# Editing a minibinder against a sigma-70 region 4 protein

The starting design was a helical minibinder of 67 residues, modelled with its second and third helices lying against a helical surface of the target, an RNA polymerase sigma-70 region 4 domain-containing protein from Bacillales.

Target sequence: MNAKEYLSQAFSLDQLINCKLEQVAVLRNHALKVTSVIQSDPVQGSKQRSPMENTLVKLMNLEQEIDADIDRLVALKQELKEFVAEIENPSHKLVLELRYLGGSTWEEVAALMGYDLRWIYRLHSKALKEANQLLERK

Starting binder: NEIEKIIKRLSDPRARLIAFLLFMDYQSSARRAKKIGNDGNIRYYYLKRAEISFEELIELLEKALSQ

A model of the two together, with the target as the first chain:
Amino acid sequence: MNAKEYLSQAFSLDQLINCKLEQVAVLRNHALKVTSVIQSDPVQGSKQRSPMENTLVKLMNLEQEIDADIDRLVALKQELKEFVAEIENPSHKLVLELRYLGGSTWEEVAALMGYDLRWIYRLHSKALKEANQLLERK
Amino acid sequence: NEIEKIIKRLSDPRARLIAFLLFMDYQSSARRAKKIGNDGNIRYYYLKRAEISFEELIELLEKALSQ
């Protein structure tokens, strides 16, 4: 795994979390649609859960998955922060911090560092070369 | 807590479900903002979601209790 792929892992996990948040919204709306059977018709004996109860269980399980993924994201960002802290060149360190840890767009990175976008892309390329060398020593 | 007690007292099953879902979204968003704590943009997202869910919950409860 090269340095770009390594540093990009937080983006992928964040996207997964966003997809699960969209699924939460879908399940919530489904629970609202099936409210008509909540309390009026419990069938005696072997009756299974109502459709609303089944949907709420799925919702609670998905919320738990999201919490676990957030715990993973927090741990991953701390690992990446420690990796970037070992970068020696201060400009390389800063561009990697802003992009991969801070989630800034390239335009925001350029504005924050006071360079044009072409210069930032060149700096980023050099920063990845240093990061690859560091990653190879692991 | 007081909000949970108020939700359970609502007589309308649909209002009670909506209030429960809003309270759940508020609690989840607030918990996640706390977990993320050091990351301003992501934390802001969950704080904003928590604020919206809480405002909608309070509005619903006020309306339901006042008739």

Helix 2 supplied most of the interface. Toward one end, binder Leu17, Leu21 and Met24 covered a patch that included target Leu32, Met52 and Leu59, and binder Asp25 paired with target Arg28. Farther along, binder Arg31, Arg32 and Lys35 met the target's acidic Glu63, Asp67 and Asp71. From helix 3, Tyr45 and Tyr46 rested on the target's own Leu21.

All structures and binding outcomes here were computed, not measured.

## Round 1: S28P

S28P made a far poorer predicted binder than the starting design and was dropped. Binder Ser28 had only grazed target Glu63, yet with proline the binder could not be placed reliably. Proline lacks the backbone amide hydrogen a helix relies on, so it probably disturbed the middle of helix 2.

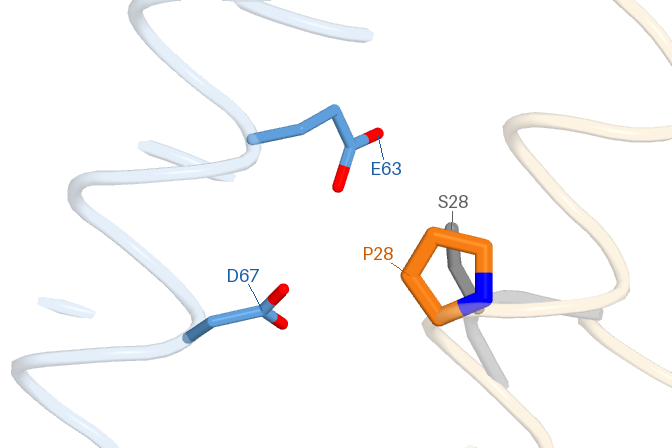
S28P near target Glu63 and Asp67, with the old side chain in gray, the new one in orange and target residues in blue. In every panel, a dashed line is a polar contact in that particular model; the discussion ignores those that don't recur across predictions.

## Round 2: R16N

With R16N the design was a poorer predicted binder, and the start remained the current lead. Arg16, in helix 2, had no lasting contact with the target, so contacts do not explain why the variant's placement became uncertain. Asparagine's weaker preference for helices is one possibility.

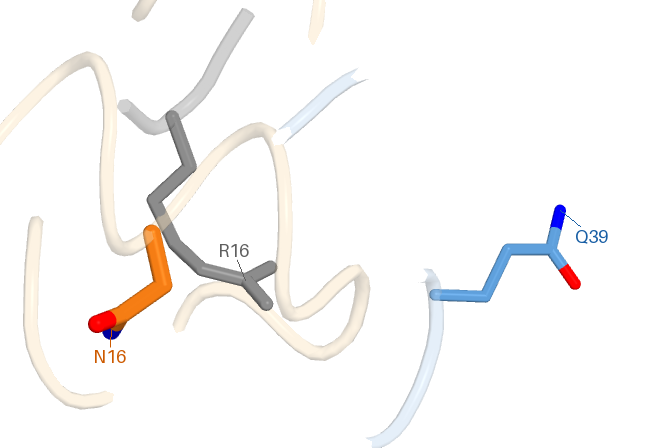
R16N, shown with target Gln39.

## Round 3: R14G/L22I

R14G/L22I gave a poorer predicted binder and was set aside. In helix 2, Arg14 had hydrogen-bonded to the backbone of target Leu32, while Leu22 had no consistent partner. The variant found no dependable pose. The missing bond or a less stable helix could be responsible, but neither edit was tested alone.

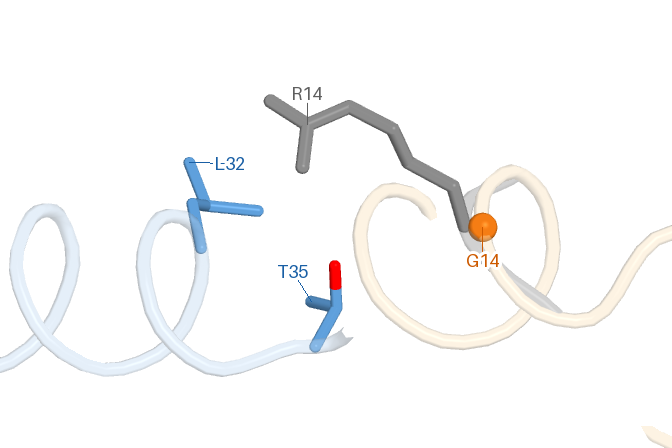
R14G laid onto the earlier pose, beside target Leu32 and Thr35.

## Round 4: R14W/L17H

Predicted binding was about the same with R14W/L17H, so the current lead stayed. Binder Trp14 traded arginine's hydrogen bond for packing against target Thr35, Ile38 and Gln39, whereas His17 gave up leucine's hold on target Leu32, Thr35 and Met52. The pose shifted, and in helix 3 Asn41 hydrogen-bonded to target Asn18 while Ile42 met target Asp14. Gains and losses may have cancelled.

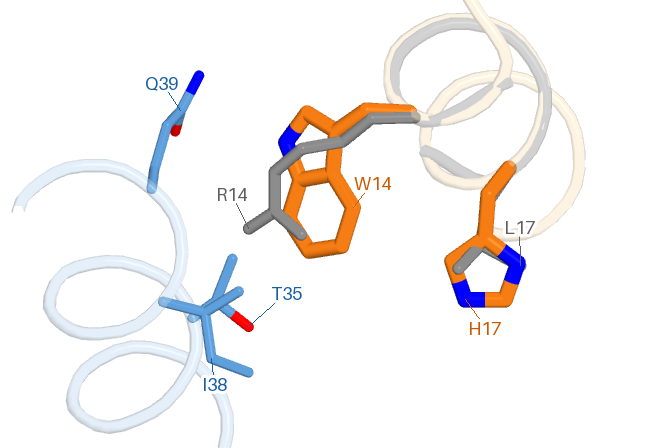
R14W/L17H with target Thr35, Ile38 and Gln39, the old binder laid onto the new pose.

## Round 5: R32L

R32L produced a much poorer predicted binder and was discarded. From helix 2, Arg32 had formed salt bridges with target Glu63 and Asp67, hydrogen-bonded to the Glu63 backbone and lain against Ile66 and Ile70. No convincing complex emerged with leucine, which suggests that this acidic stretch needs a polar partner.

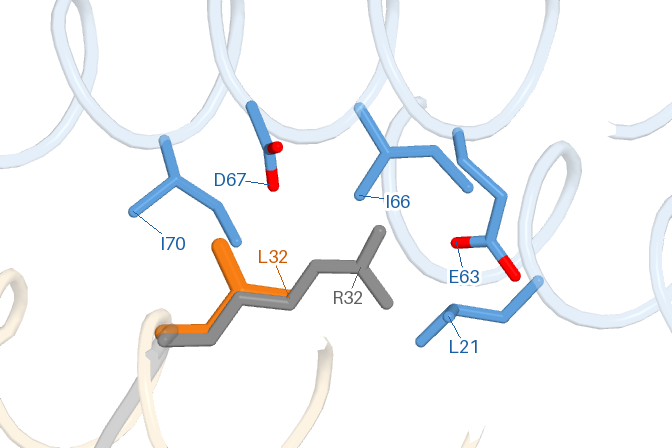
R32L on the earlier pose, among target Leu21, Glu63, Ile66, Asp67 and Ile70.

## Round 6: R14T

The R14T variant was a poorer predicted binder and was not kept. Its position on the target was uncertain. Threonine is probably too short to reach the backbone of target Leu32 as arginine had, and its branching near the main chain may suit helix 2 less well.

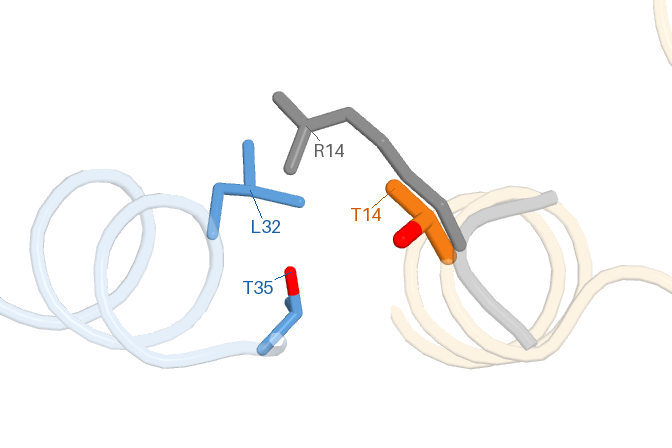
R14T superposed on the earlier pose, with target Leu32 and Thr35.

## Round 7: K8E/D25E/R32N

K8E/D25E/R32N yielded a better predicted binder, which became the current lead. Position 8, in helix 1, had no stable target contact before or after. In helix 2, Glu25 kept the salt bridge to target Arg28 and, being longer than aspartate, also lay against it. Asn32 surrendered arginine's salt bridges but hydrogen-bonded to target Asp67 and still touched Ile70, so a positive charge was apparently dispensable there.

Elsewhere, binder Ile18, Ile42 and Tyr46 picked up target Thr35, Asp14 and Ile70, respectively, and binder Arg49 no longer sat near the like charge of target Arg28. The credit cannot be assigned to any one edit.

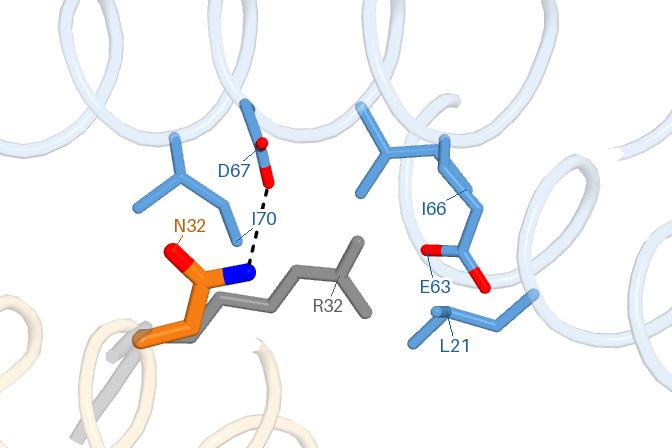
R32N with target Leu21, Glu63, Ile66, Asp67 and Ile70.

## Round 8: R14G/I42L/E59A

R14G/I42L/E59A left predicted binding essentially unchanged and was not adopted. Binder Arg14 had been resting on target Thr35, which glycine hardly reached. In helix 3, Ile42 had sat against target Asp14 and Ile17, whereas leucine only brushed Asp14, Asn18, Leu21 and Leu73; binder position 59 stayed out of the interface. New packing of binder Phe20 on target Met60, and of binder Met24 on target Leu59 and Met60, may have compensated.

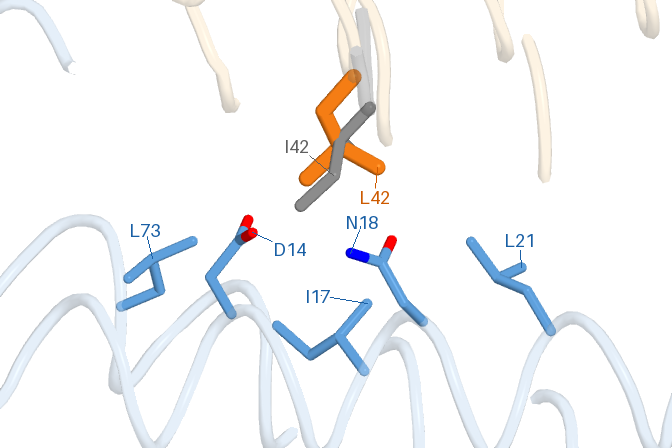
I42L among target Asp14, Ile17, Asn18, Leu21 and Leu73.

## Round 9: L21I

A far poorer predicted binder came from L21I, and leucine was retained. In the current lead, this helix 2 residue nestled against target Leu56; with isoleucine the complex was ill defined. The two side chains are equal in size and similarly hydrophobic, so shape or helix preference probably mattered.

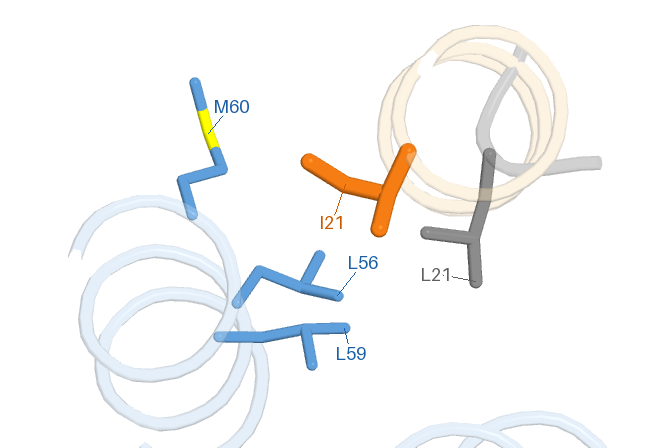
L21I near target Leu56, Leu59 and Met60.

## Round 10: Y45T

Y45T was rejected as a much poorer predicted binder. Tyr45 had reached from helix 3 to cover target Leu21, and without it the binder had no clear placement. Threonine is likely too small to shield that leucine as a ring can.

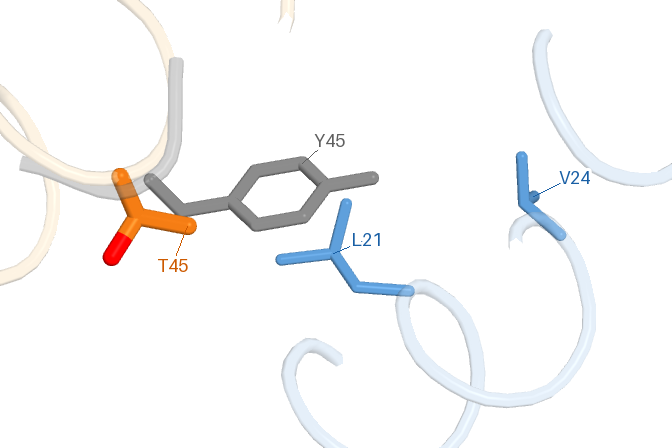
Y45T beside target Leu21 and Val24.

## Round 11: L21V/E25W/E56G

Together, L21V/E25W/E56G made a far poorer predicted binder and went no further. The edits shortened the side chain facing target Leu56 and removed the glutamates that were salt-bridged to target Arg28. No trustworthy pose remained, and any of these changes could have been the cause.

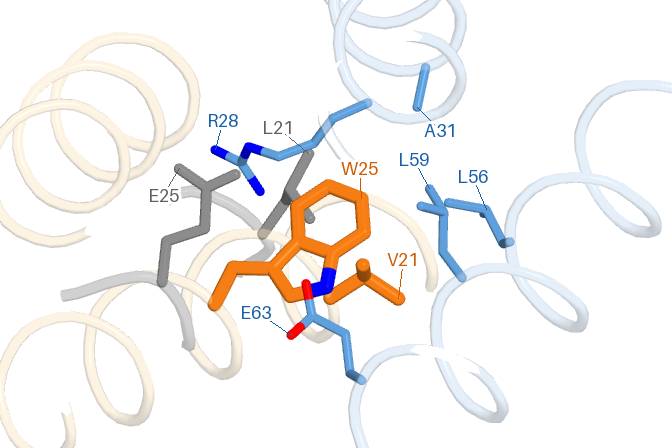
E25W and L21V with target Arg28, Ala31, Leu56, Leu59 and Glu63.

## Round 12: L17F/R31D/I42S

L17F/R31D/I42S was a much poorer predicted binder than the current lead, which stood. Binder Leu17 had contacted target Leu56, binder Arg31 had paired with target Asp67, and binder Ile42 had leaned on target Asp14 and Ile17. The variant could not be docked with confidence. Repulsion between the new aspartate and target Asp67 is plausible, though inseparable from the two changes in size.

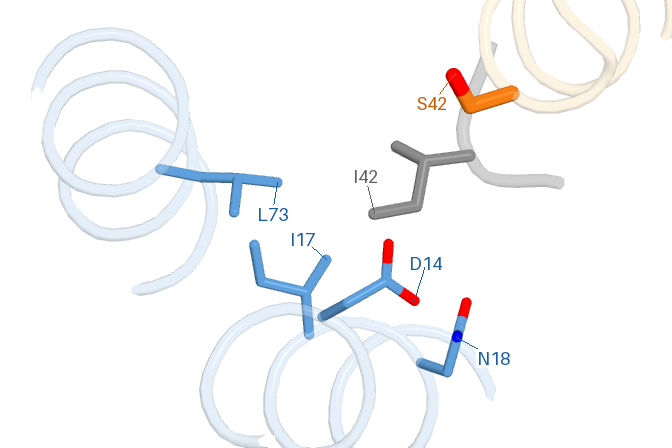
I42S laid onto the earlier pose, with target Asp14, Ile17, Asn18 and Leu73.

## Round 13: N41D/R49W

The helix 3 pair N41D/R49W gave a far poorer predicted binder and was dropped. Asn41 had hydrogen-bonded to target Asn18, and Arg49 had formed a salt bridge with target Glu63. The variant's pose was unresolved, perhaps because tryptophan cannot replace that bridge, or because an acid near target Asp14 is unfavorable.

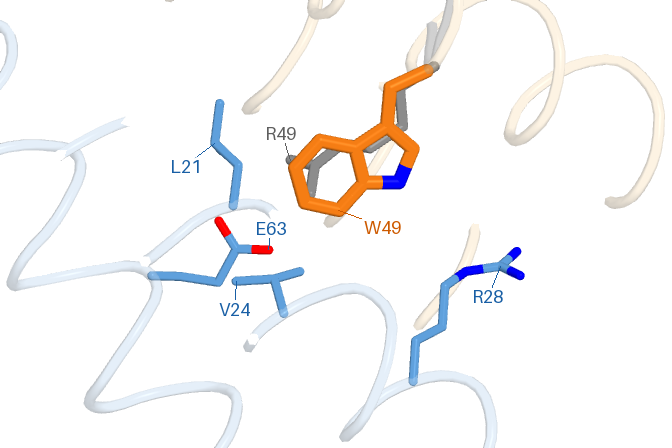
R49W on the earlier pose, near target Leu21, Val24, Arg28 and Glu63.

## Round 14: S28Q/K35M

After S28Q/K35M the design was a much poorer predicted binder, so neither edit was kept. In helix 2, Ser28 had just skimmed target Asp67, while Lys35 had lain across target Ile70 and paired with Asp71. Methionine can mimic lysine's stem but not its charge. That might explain the lack of a settled pose, although glutamine may also have contributed.

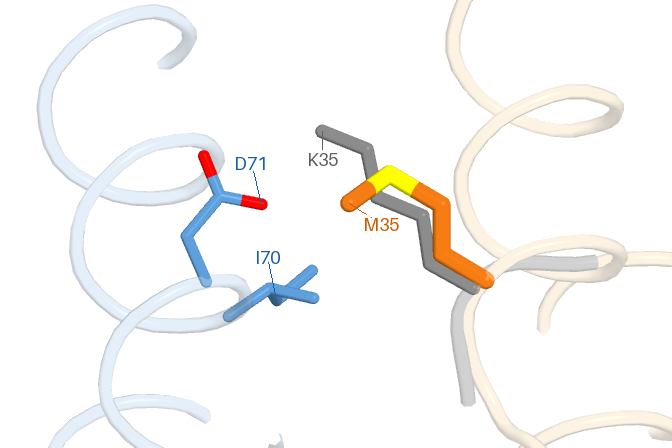
K35M superposed on the earlier pose, beside target Ile70 and Asp71.

## Round 15: I36L

I36L made a better predicted binder and joined the round 7 edits in the current lead. Both side chains, late in helix 2, rested on target Ile70. The nearby loop residue Asp39 regained the salt bridge to target Lys77 seen in the starting design. Leucine may favor the helix or seat this end of the binder more comfortably.

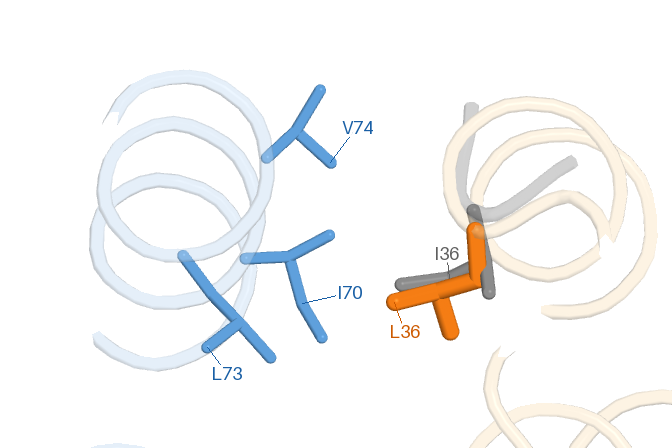
I36L with target Ile70, Leu73 and Val74.

## Round 16: E25N

E25N resulted in a far poorer predicted binder, and glutamate stayed. Binder Glu25 had both lain along target Arg28 and paired with its charge; the shorter, neutral asparagine left no reliable pose. Since aspartate and glutamate had each supported that bridge, the negative charge seems important.

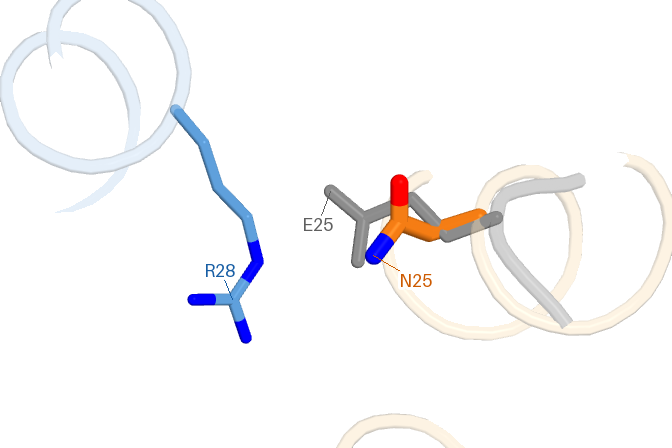
E25N beside target Arg28.

## Round 17: M24L

The M24L design was a much poorer predicted binder and was set aside. Met24 had extended from helix 2 to target Met60, whereas leucine kept no regular contact with the target. Methionine's longer, flexible chain probably spans a gap that leucine cannot.

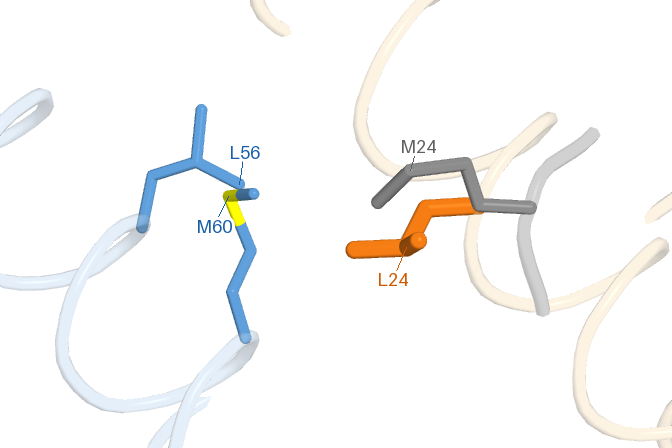
M24L near target Leu56 and Met60.

## Round 18: K35W

K35W gave a far poorer predicted binder, leaving the current lead in place. Binder Lys35 had offered its hydrocarbon stem to target Ile70 and its charged tip to target Asp71. With tryptophan the binding mode was uncertain. As with methionine in round 14, the lost charge is a likely factor, and bulk may have added to it.

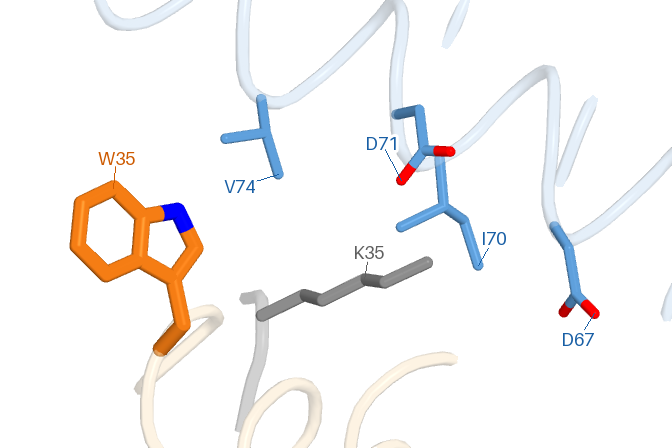
K35W among target Asp67, Ile70, Asp71 and Val74.

## Round 19: S28F/Y46F

S28F/Y46F produced a far better predicted binder and became the current lead. In helix 2, Ser28 had scarcely reached target Glu63 and Asp67, but phenylalanine settled against target Leu21, Glu63 and Ile66. In helix 3, Phe46 kept tyrosine's contacts with target Leu21 and Ile70.

Binder Leu17, Leu21 and Met24 gained packing on target Thr35, Ala31 and Leu59, respectively, while the salt bridges from binder Arg49 to target Glu63 and from binder Glu56 to target Arg28 disappeared. Added nonpolar burial plausibly outweighed those losses, but the two edits were not tested separately.

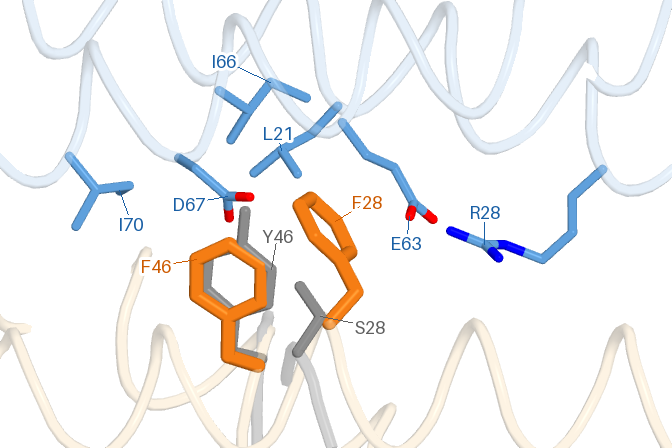
S28F/Y46F with target Leu21, Arg28, Glu63, Ile66, Asp67 and Ile70.

## The final design: K8E/D25E/S28F/R32N/I36L/Y46F

The round 19 design was the best overall, a far better predicted binder than the start, with a confidently modelled interface.

Final binder: NEIEKIIERLSDPRARLIAFLLFMEYQFSARNAKKLGNDGNIRYYFLKRAEISFEELIELLEKALSQ

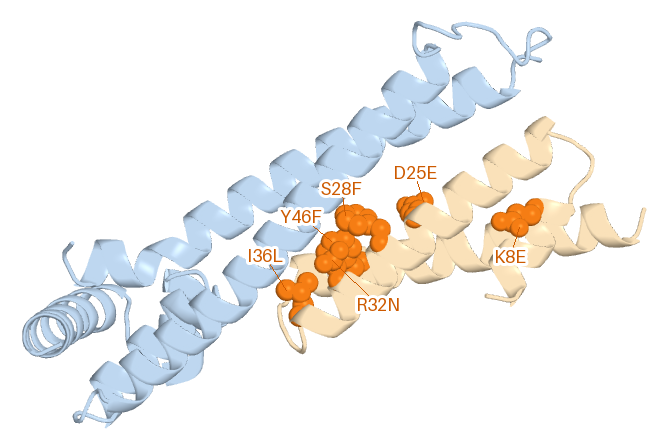
The whole final complex, with the target in pale blue, the binder in pale orange and side chains that differ from the start as orange spheres.

## What this target wants from a binder

The predictions favored a closely fitted nonpolar core. On binder helix 2, that meant leucine at 21, methionine at 24 reaching target Leu59 and Met60, and leucine at 36 against target Ile70. They also favored aromatic rings around target Leu21, supplied by binder Tyr45 and the jointly introduced Phe28 and Phe46.

Around that core, the favored designs answered the target's charges: an acid at binder position 25 for target Arg28, arginine at 31 and a hydrogen-bond donor at 32 for target Asp67, and lysine at 35 for target Asp71. Binder Arg14 was replaceable in some combinations, though no replacement improved predicted binding.

The predictions argued against proline within helix 2, a small residue at 45, and stripping the charge from 25 or 35 or the polarity from 32. Conservative swaps deserve individual checks, since L21I and M24L sharply weakened predicted binding while I36L improved it.